The starting design is a nanobody modelled against a DUF2949 domain-containing protein from Cyanophyceae, with its three CDR loops and part of its framework resting on the target's helices and an adjoining loop. Every structure and outcome described here comes from computation, and none from measurement.

Target sequence: MQPTLQTVIQPTSQPTSQPTLQQRLVKFLEHDLSIPTSAINMGLRQQEQSAPLPDNLLPMVLWQYGLITIEQLDQVFDWMEKA

Starting nanobody: QVQLVESGGGMVQPGGSLRLSCAASGFIFRDSPMSWVRRAPGKGPEWVSVILPRGGRTSYADSVEGRFTISRDNAKNTLYLQMNSLKPEDTALYYCARFGRVSDEGGLDYWGQGTQVTVSS

Predicted structure:
């Protein structure tokens, strides 16, 4: 039996209306740190290819590729601690 | 040439403690974010903790938060992991890891050879 869109799209738990950590992180990067959306998307693609890292380490990937500074990385970690 | 040498592993009973050390050389340690990663038998690598270079900012995997503490001594080029309240599921080979930049020598990541931690009765 080949899966259909209906059988593949069957979440057992629907996402809440509250934003996820990653969604809030992306907004912080864009709004507070003015990181371009294209840079954030590049980091997300690299994170997906580097399977061992969880979502809360997206800032590490951005730093590794020179898309944010070490000072901005500090700000993100500080923000994550308070969020 | 980047070198990371882990030590301090061993066998302990559940509820016990261990302190891991990682001696670093071949890069500017105080400017590098550092991490611990572990690999349990039959499983892929699992990130444990990260510490930023100068501000002391840290983050932990949910499975270890409250029990493990990452720290660094930049004067000694040494990374530490204090492991308390150890459980059998913490049994793994623990690697010290450096987060590098794409422009840095040694590439984006460098891992040591690991130190074995075994928690069993």
């Amino acid at each position: 039996m080949q899966p259909t869109l209906q059988t593949v799209i069957q979440p057992t738990s629907q996402p809440t209306s509250q934003p996820t950590l990653q969604q809030r992180l992306v907004k912080f990067l864009e709004h507070d740190l003015s990181i371009p959306t294209s840079a954030i998307n590049m980091g997300l693609r690299q994170q997906e290819q580097s399977a061992p890292l969880p979502d809360n380490l997206l800032p590490m990937v951005l730093w590794q590729y020179g898309l944010i500074t070490i000072e901005q990385l500090d700000q993100v970690f500080d923000w994550m601690e308070k969020a | 040439q980047v070198q990371l040498v882990e030590s301090g592993g061993g066998m302990v009973q559940p509820g016990g403690s261990l302190r891991l050390s990682c001696a670093a050389s071949g890069f500017i340690f105080r400017d590098s974010p550092m991490s611990w990663v572990r690999r349990a038998p039959g499983k892929g690598p699992e990130w444990v903790s990260v510490i930023l270079p100068r501000g002391g900012r840290t983050s932990y995997a949910d499975s270890v938060e409250g029990r493990f503490t990452i720290s660094r001594d930049n004067a000694k080029n040494t990374l530490y992991l204090q492991m308390n309240s150890l459980k059998p599921e913490d049994t793994a080979l623990y690697y010290c890891a450096r987060f590098g930049r794409v422009s840095d020598e040694g590439g984006l990541d460098y891992w040591g050879q690991g130190t074995q931690v075994t928690v069993s009765s």

Residues are numbered sequentially along each chain, without an antibody numbering scheme. In CDR1, Pro33 lies against target Met60 and Trp63. In CDR2, Val50, Leu52 and Pro53 together cover target Met60, Ile70, Leu73, Asp74 and Phe77, while Arg57 forms a salt bridge with target Asp78 and Ser59 hydrogen-bonds to target Asn56. CDR3 gathers around target Gln64, and framework Pro45 and Trp47 meet the target loop at Pro52, Pro54 and Leu57. Each mutant is built on and compared with the baseline, meaning the best design so far.

The first mutant has alanine in place of Pro33 and phenylalanine in place of Arg57, and it is far less likely to bind, by the model. No reliable pose emerges, so its contacts are unknown. Alanine offers target Met60 and Trp63 less surface than proline, and phenylalanine cannot form a salt bridge with target Asp78. Either loss could matter.

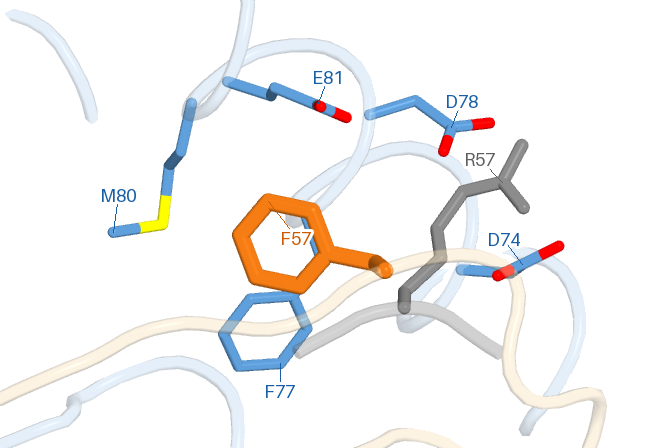
Phenylalanine in place of Arg57 near target Asp74, Phe77 and Asp78, with the old side chain gray, the new one orange and target residues blue. Only one of the repeated predictions is pictured each time, with dashes for its possible hydrogen bonds; some don't hold up in repeat predictions, and the text doesn't count them.

With glutamate in place of Arg57 and leucine in place of Gly100, predicted binding is greatly reduced. The nanobody cannot be placed with confidence. Glutamate would bring a negative charge beside target Asp74 and Asp78, so repulsion is a reasonable inference. Whether leucine preserves glycine's backbone hydrogen bond to target Gln64 cannot be told here.

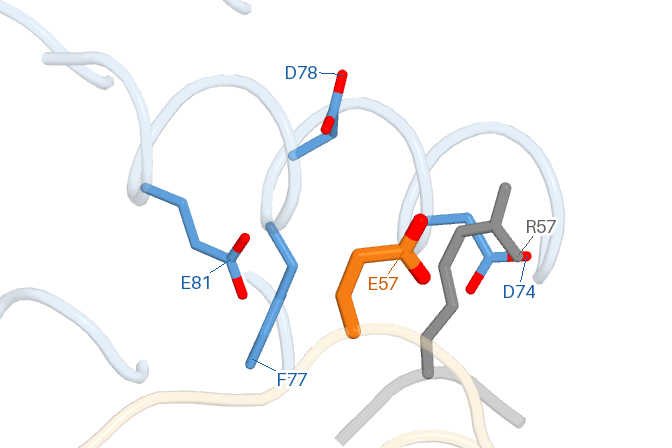
Glutamate in place of Arg57, with target Asp74, Phe77, Asp78 and Glu81.

A mutant with isoleucine in place of Pro33 and asparagine in place of Phe99 underperforms in silico. Isoleucine keeps proline's partners and adds target Ile70, but the small, polar asparagine gives up target Leu53 and Gln64, retaining only Met60. The nanobody shifts, and its Gly100 and Asp109 lose their hydrogen bonds to target Gln64. A new salt bridge from Arg57 to target Glu81 apparently does not compensate.

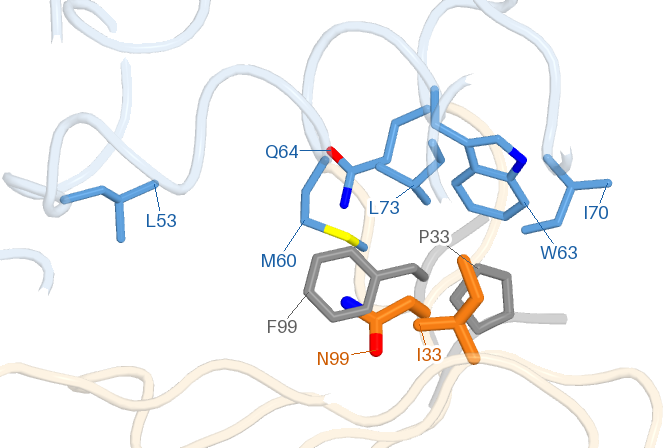
Isoleucine in place of Pro33 and asparagine in place of Phe99, with target Leu53, Met60, Gln64 and Ile70.

For glycine in place of Pro53 and phenylalanine in place of Arg101, the predicted effect is strongly negative. Glycine loses proline's contact with target Ile70 and may loosen CDR2. Phenylalanine still meets target Trp63 and adds Gln64, which trades a hydrogen bond with binder Asp109 for one with the backbone of binder Gly107. A new aromatic contact does not guarantee a better design.

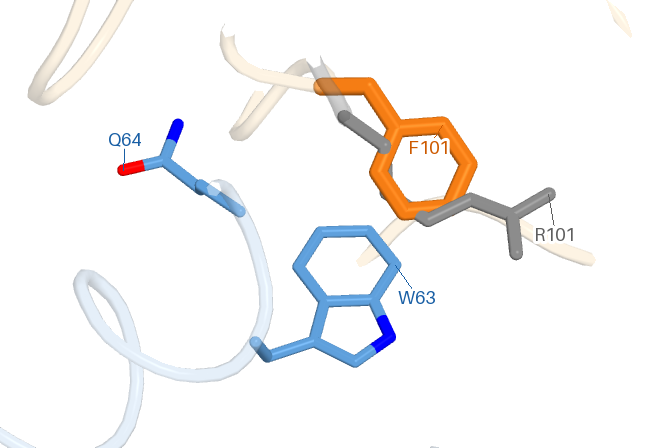
Phenylalanine in place of Arg101, beside target Trp63 and Gln64.

Putting glutamine in place of Gly100 and phenylalanine in place of Asp109 is computed to be favorable. Glutamine keeps the backbone hydrogen bond to target Gln64. Position 109 gives up its own bond to that residue and packs against target Leu53, while binder Phe99 loses touch with target Gln64. Covering a hydrophobic leucine may be worth more than a hydrogen bond from aspartate, which is costly to strip of water. Both edits enter the baseline.

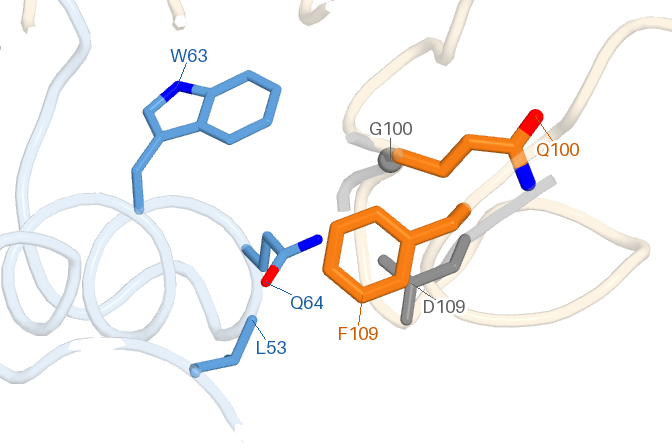
Glutamine in place of Gly100 and phenylalanine in place of Asp109, with target Leu53, Trp63 and Gln64.

With tyrosine in place of Phe99 and tryptophan in place of Val102, predicted binding is improved. Tyrosine stays on target Met60, reaches Gln64 and hydrogen-bonds to Asn56, suggesting that a ring with a polar tip suits this mixed surface. Tryptophan preserves valine's backbone pairing with target Gln64 and its packing on Tyr65.

Elsewhere, binder Val37 meets target Leu53, binder Phe109 reaches target Pro52, and binder Trp47 exchanges contact with target Pro54 for a backbone hydrogen bond to Asp55. Binder Gln100 loses its bond to target Gln64. Both edits are carried forward, though their contributions cannot be separated.

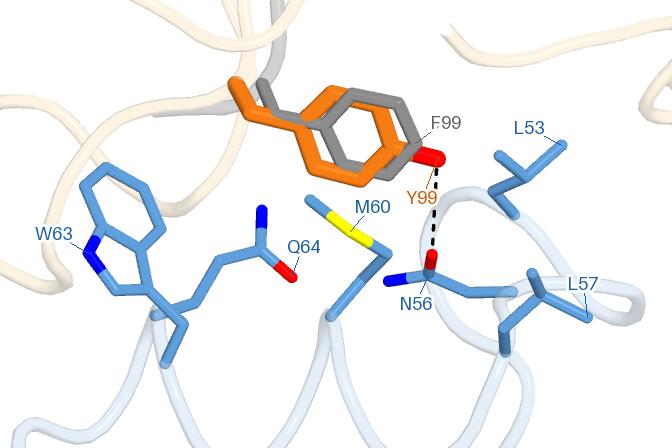
Tyrosine in place of Phe99, among target Leu53, Asn56, Met60 and Gln64.

The next mutant, with proline in place of both Arg101 and Trp102, underperforms badly in silico. Position 101 goes from resting on target Trp63 and Gln64 to merely grazing Gln64. Pro102 still touches target Tyr65, but the backbone pairing with Gln64 is gone, and the pose shifts. Proline has no amide hydrogen and restricts the backbone, which probably distorts this stretch of CDR3.

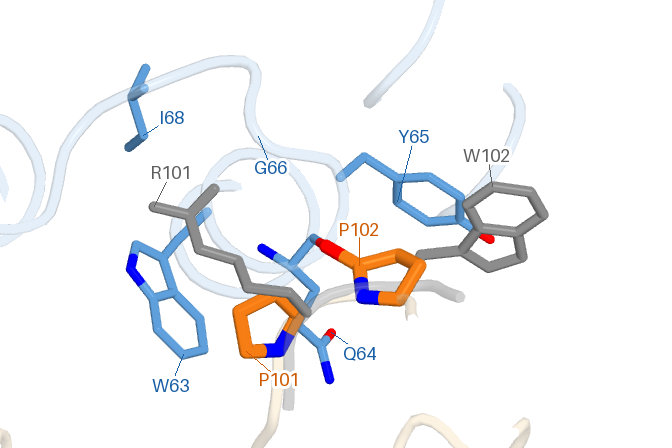
Prolines in place of Arg101 and Trp102, with target Trp63, Gln64 and Tyr65.

Glutamate in place of Pro33 and isoleucine in place of Leu52 make the nanobody much less likely to bind, by the model. No dependable pose is found. In the baseline, these positions cover a largely hydrophobic patch including target Met60, Trp63, Leu73 and Phe77. Burying a charge there is plausibly costly, and isoleucine's different branching may also fit poorly.

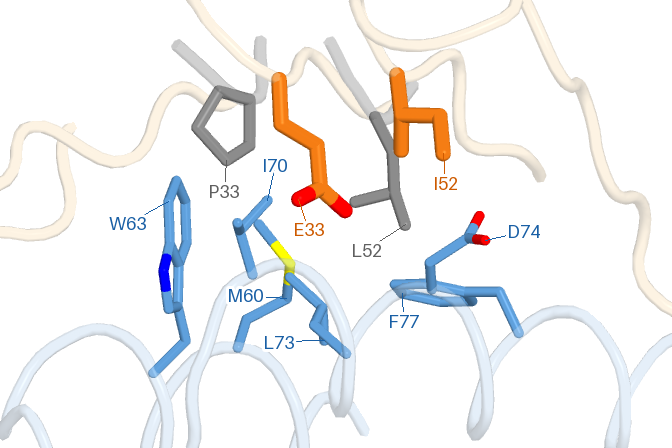
Isoleucine in place of Leu52 and glutamate in place of Pro33, with target Met60, Trp63, Leu73 and Phe77.

Phenylalanine in place of both Arg57 and Tyr99 is computed to be highly unfavorable. Phe57 rests on target Phe77, and Phe99 on target Met60 and Gln64, but the salt bridge to Asp78 and the hydrogen bond to Asn56 vanish, and the nanobody moves. Packing alone seems a poor substitute for these polar links.

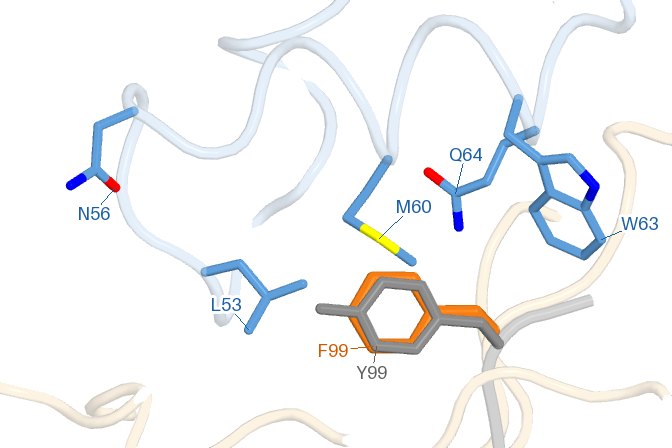
Phenylalanine in place of Tyr99, with target Asn56, Met60 and Gln64.

A mutant with histidine in place of Arg101 and aspartate in place of Ser103 outperforms the baseline in silico. Histidine lies against target Trp63 and Gln64 as arginine does, and position 103 makes no lasting contact either way, so the edited residues' own contacts do not explain the gain. The effect may be indirect, since binder Tyr99 now also packs against target Asn56, and binder Gln100 regains its backbone bond to target Gln64. This mutant becomes the baseline.

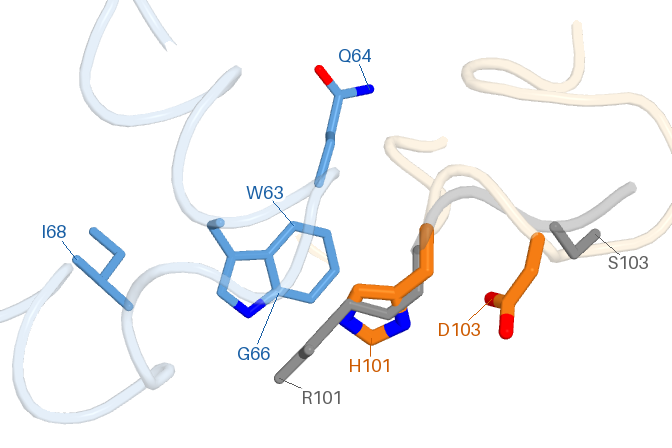
Histidine in place of Arg101 and aspartate in place of Ser103, with target Trp63, Gln64, Gly66 and Ile68.

With valine in place of Ser59 and threonine in place of Tyr99, predicted binding is sharply reduced. The pose is too uncertain to read. Threonine is probably too short to span target Asn56, Met60 and Gln64 as tyrosine does, although replacing the serine beside target Phe77 may contribute too.

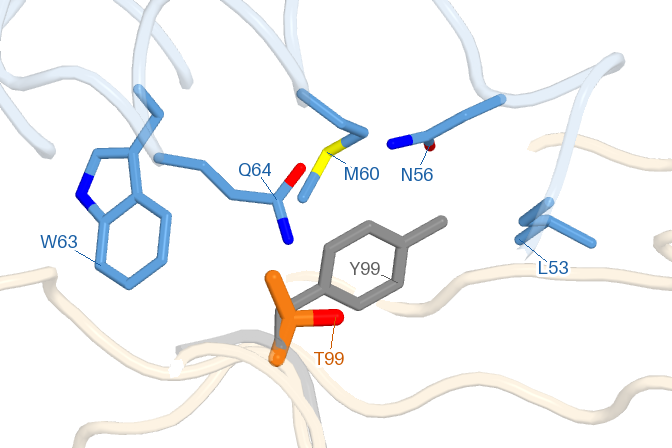
Threonine in place of Tyr99, laid onto the baseline pose near target Asn56, Met60 and Gln64.

For histidine in place of Pro33 and valine in place of Tyr99, the predicted effect is very negative. Again no trustworthy pose results. Both original residues touch target Met60, so a larger, polar ring at one position and a shortened side chain at the other may disrupt the same patch.

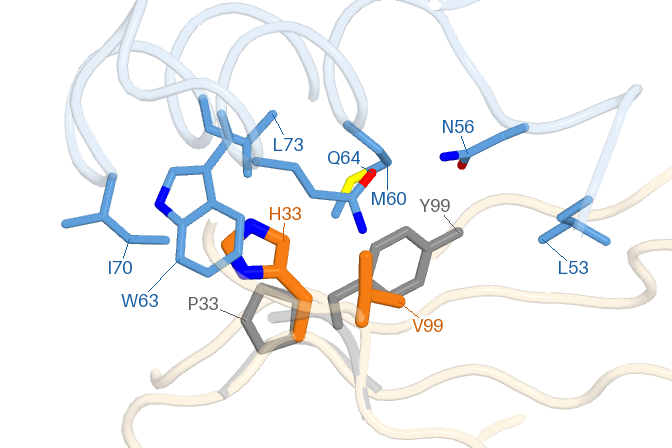
Valine in place of Tyr99 and histidine in place of Pro33, laid onto the baseline pose near target Asn56, Met60 and Trp63.

Valine in place of both Trp102 and Phe109 underperforms by a wide margin in silico. Val102 keeps the backbone pairing with target Gln64 and the contact with Tyr65. Val109, however, leaves target Pro52 and Leu53 and only brushes Gln64, while binder Trp47 loses target Leu53 and its bond to Asp55. These changes point to lost coverage of the target loop, though tryptophan's bulk at 102 may also count.

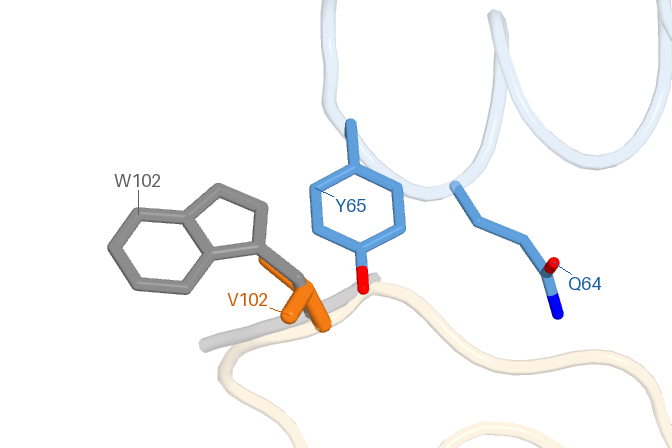
Valine in place of Trp102, beside target Gln64 and Tyr65.

A mutant carrying serine in place of Gln100 and alanine in place of Leu108 is far less likely to bind, by the model. Both original residues make backbone hydrogen bonds to target Gln64, and the leucine also packs against Gln64 and Tyr65. Their smaller replacements only skim the target, and the pose shifts. Side chains may therefore help position a loop even where its backbone does the bonding.

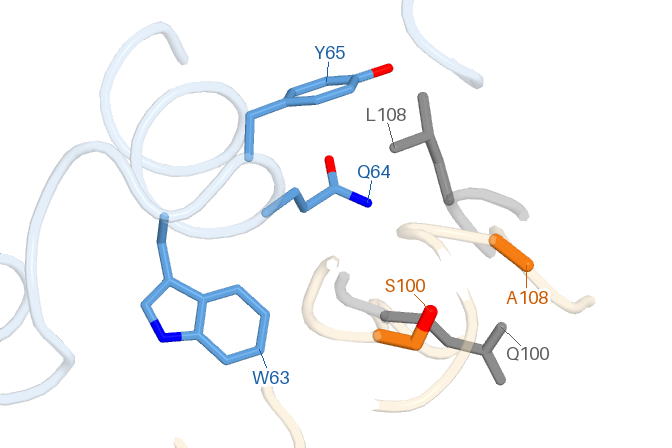
Alanine in place of Leu108 and serine in place of Gln100, with target Trp63, Gln64 and Tyr65.

With leucine in place of Gln100 and proline in place of Trp102, predicted binding is reduced. Leucine keeps the backbone bond to target Gln64, whereas proline again loses the backbone pairing, and binder Tyr99 lets go of target Asn56. Binder His101 gains a hydrogen bond to the backbone of target Gln64, which may soften the loss.

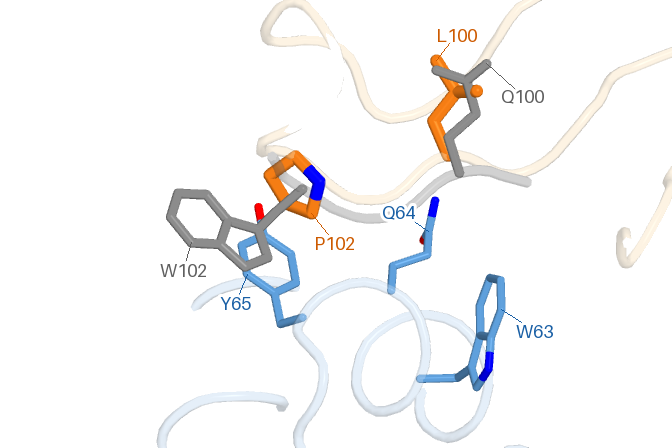
Proline in place of Trp102 and leucine in place of Gln100, with target Trp63, Gln64 and Tyr65.

Combining tryptophan in place of Pro33 with glycine in place of Leu52 is computed to be strongly unfavorable. Tryptophan covers target Met60, Ile70, Leu73 and Phe77, taking over the leucine's partners but leaving Trp63, and glycine makes no stable contact. Binder Val50 loses target Met60, and binder Pro53 loses target Ile70. One large ring seems unable to stand in for several smaller, fitted side chains.

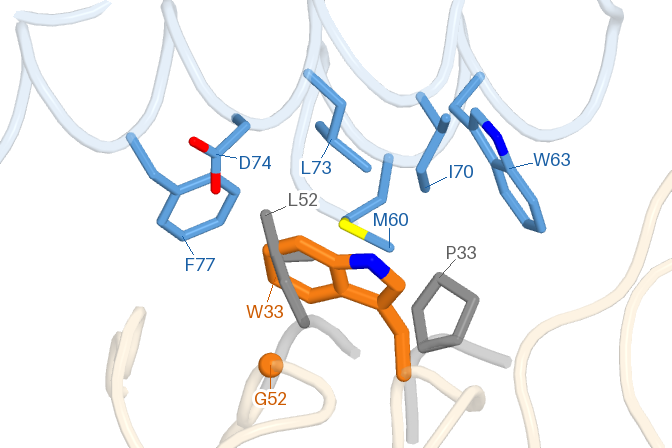
Tryptophan in place of Pro33 and glycine in place of Leu52, with target Met60, Ile70, Leu73 and Phe77.

For tyrosine in place of Pro33 and asparagine in place of Arg57, the predicted effect is large and negative. The model settles on no convincing pose. Tyrosine may crowd target Met60 and Trp63, and neutral asparagine cannot reproduce the salt bridges that Arg57 makes in this baseline with target Asp74 and Asp78.

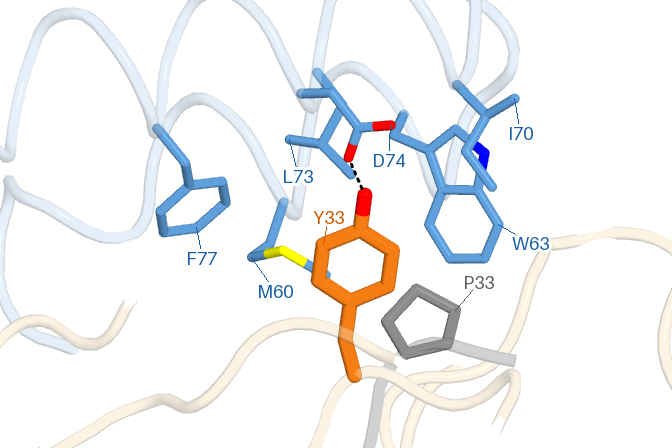
Tyrosine in place of Pro33, with target Met60, Trp63, Ile70 and Leu73.

The best design overall carries Tyr99, Gln100, His101, Trp102, Asp103 and Phe109, all in CDR3. Its predicted binding is greatly improved over the start, and its interface is modelled with confidence.

Final nanobody: QVQLVESGGGMVQPGGSLRLSCAASGFIFRDSPMSWVRRAPGKGPEWVSVILPRGGRTSYADSVEGRFTISRDNAKNTLYLQMNSLKPEDTALYYCARYQHWDDEGGLFYWGQGTQVTVSS

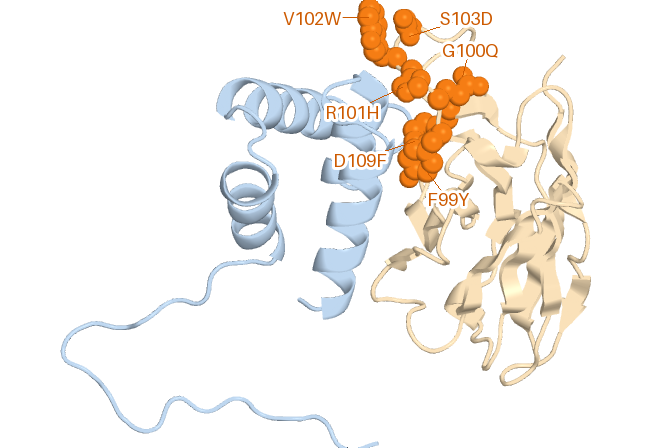
The whole final complex, with the target pale blue, the binder pale orange and side chains that differ from the start as orange spheres.

The predictions favor a binder that covers this target's hydrophobic patches and satisfies the polar groups at their edges, although edits made in pairs leave each position's role an inference. On the helical surface of target Met60, Trp63, Ile70, Leu73 and Phe77, they favor the compact, nonpolar binder residues Pro33, Val50, Leu52 and Pro53. The acidic edge suits positive charge, with binder Arg54 pairing with target Asp74, and binder Arg57 with both Asp74 and Asp78.

In CDR3, the predictions favor tyrosine at 99 to span target Asn56, Met60 and Gln64, and backbone hydrogen bonds from positions 100, 102 and 108 to Gln64. Binder His101 covers target Trp63, while the bulky Trp102 and Leu108 cover target Tyr65. An aromatic ring at 109, alongside framework Val37 and Trp47, suits the target loop around Leu53.

The predictions argue against replacing Pro33, removing the positive charge at 57, putting proline at 101 or 102, and shrinking the binder's side chains at 52, 53, 99, 108 or 109.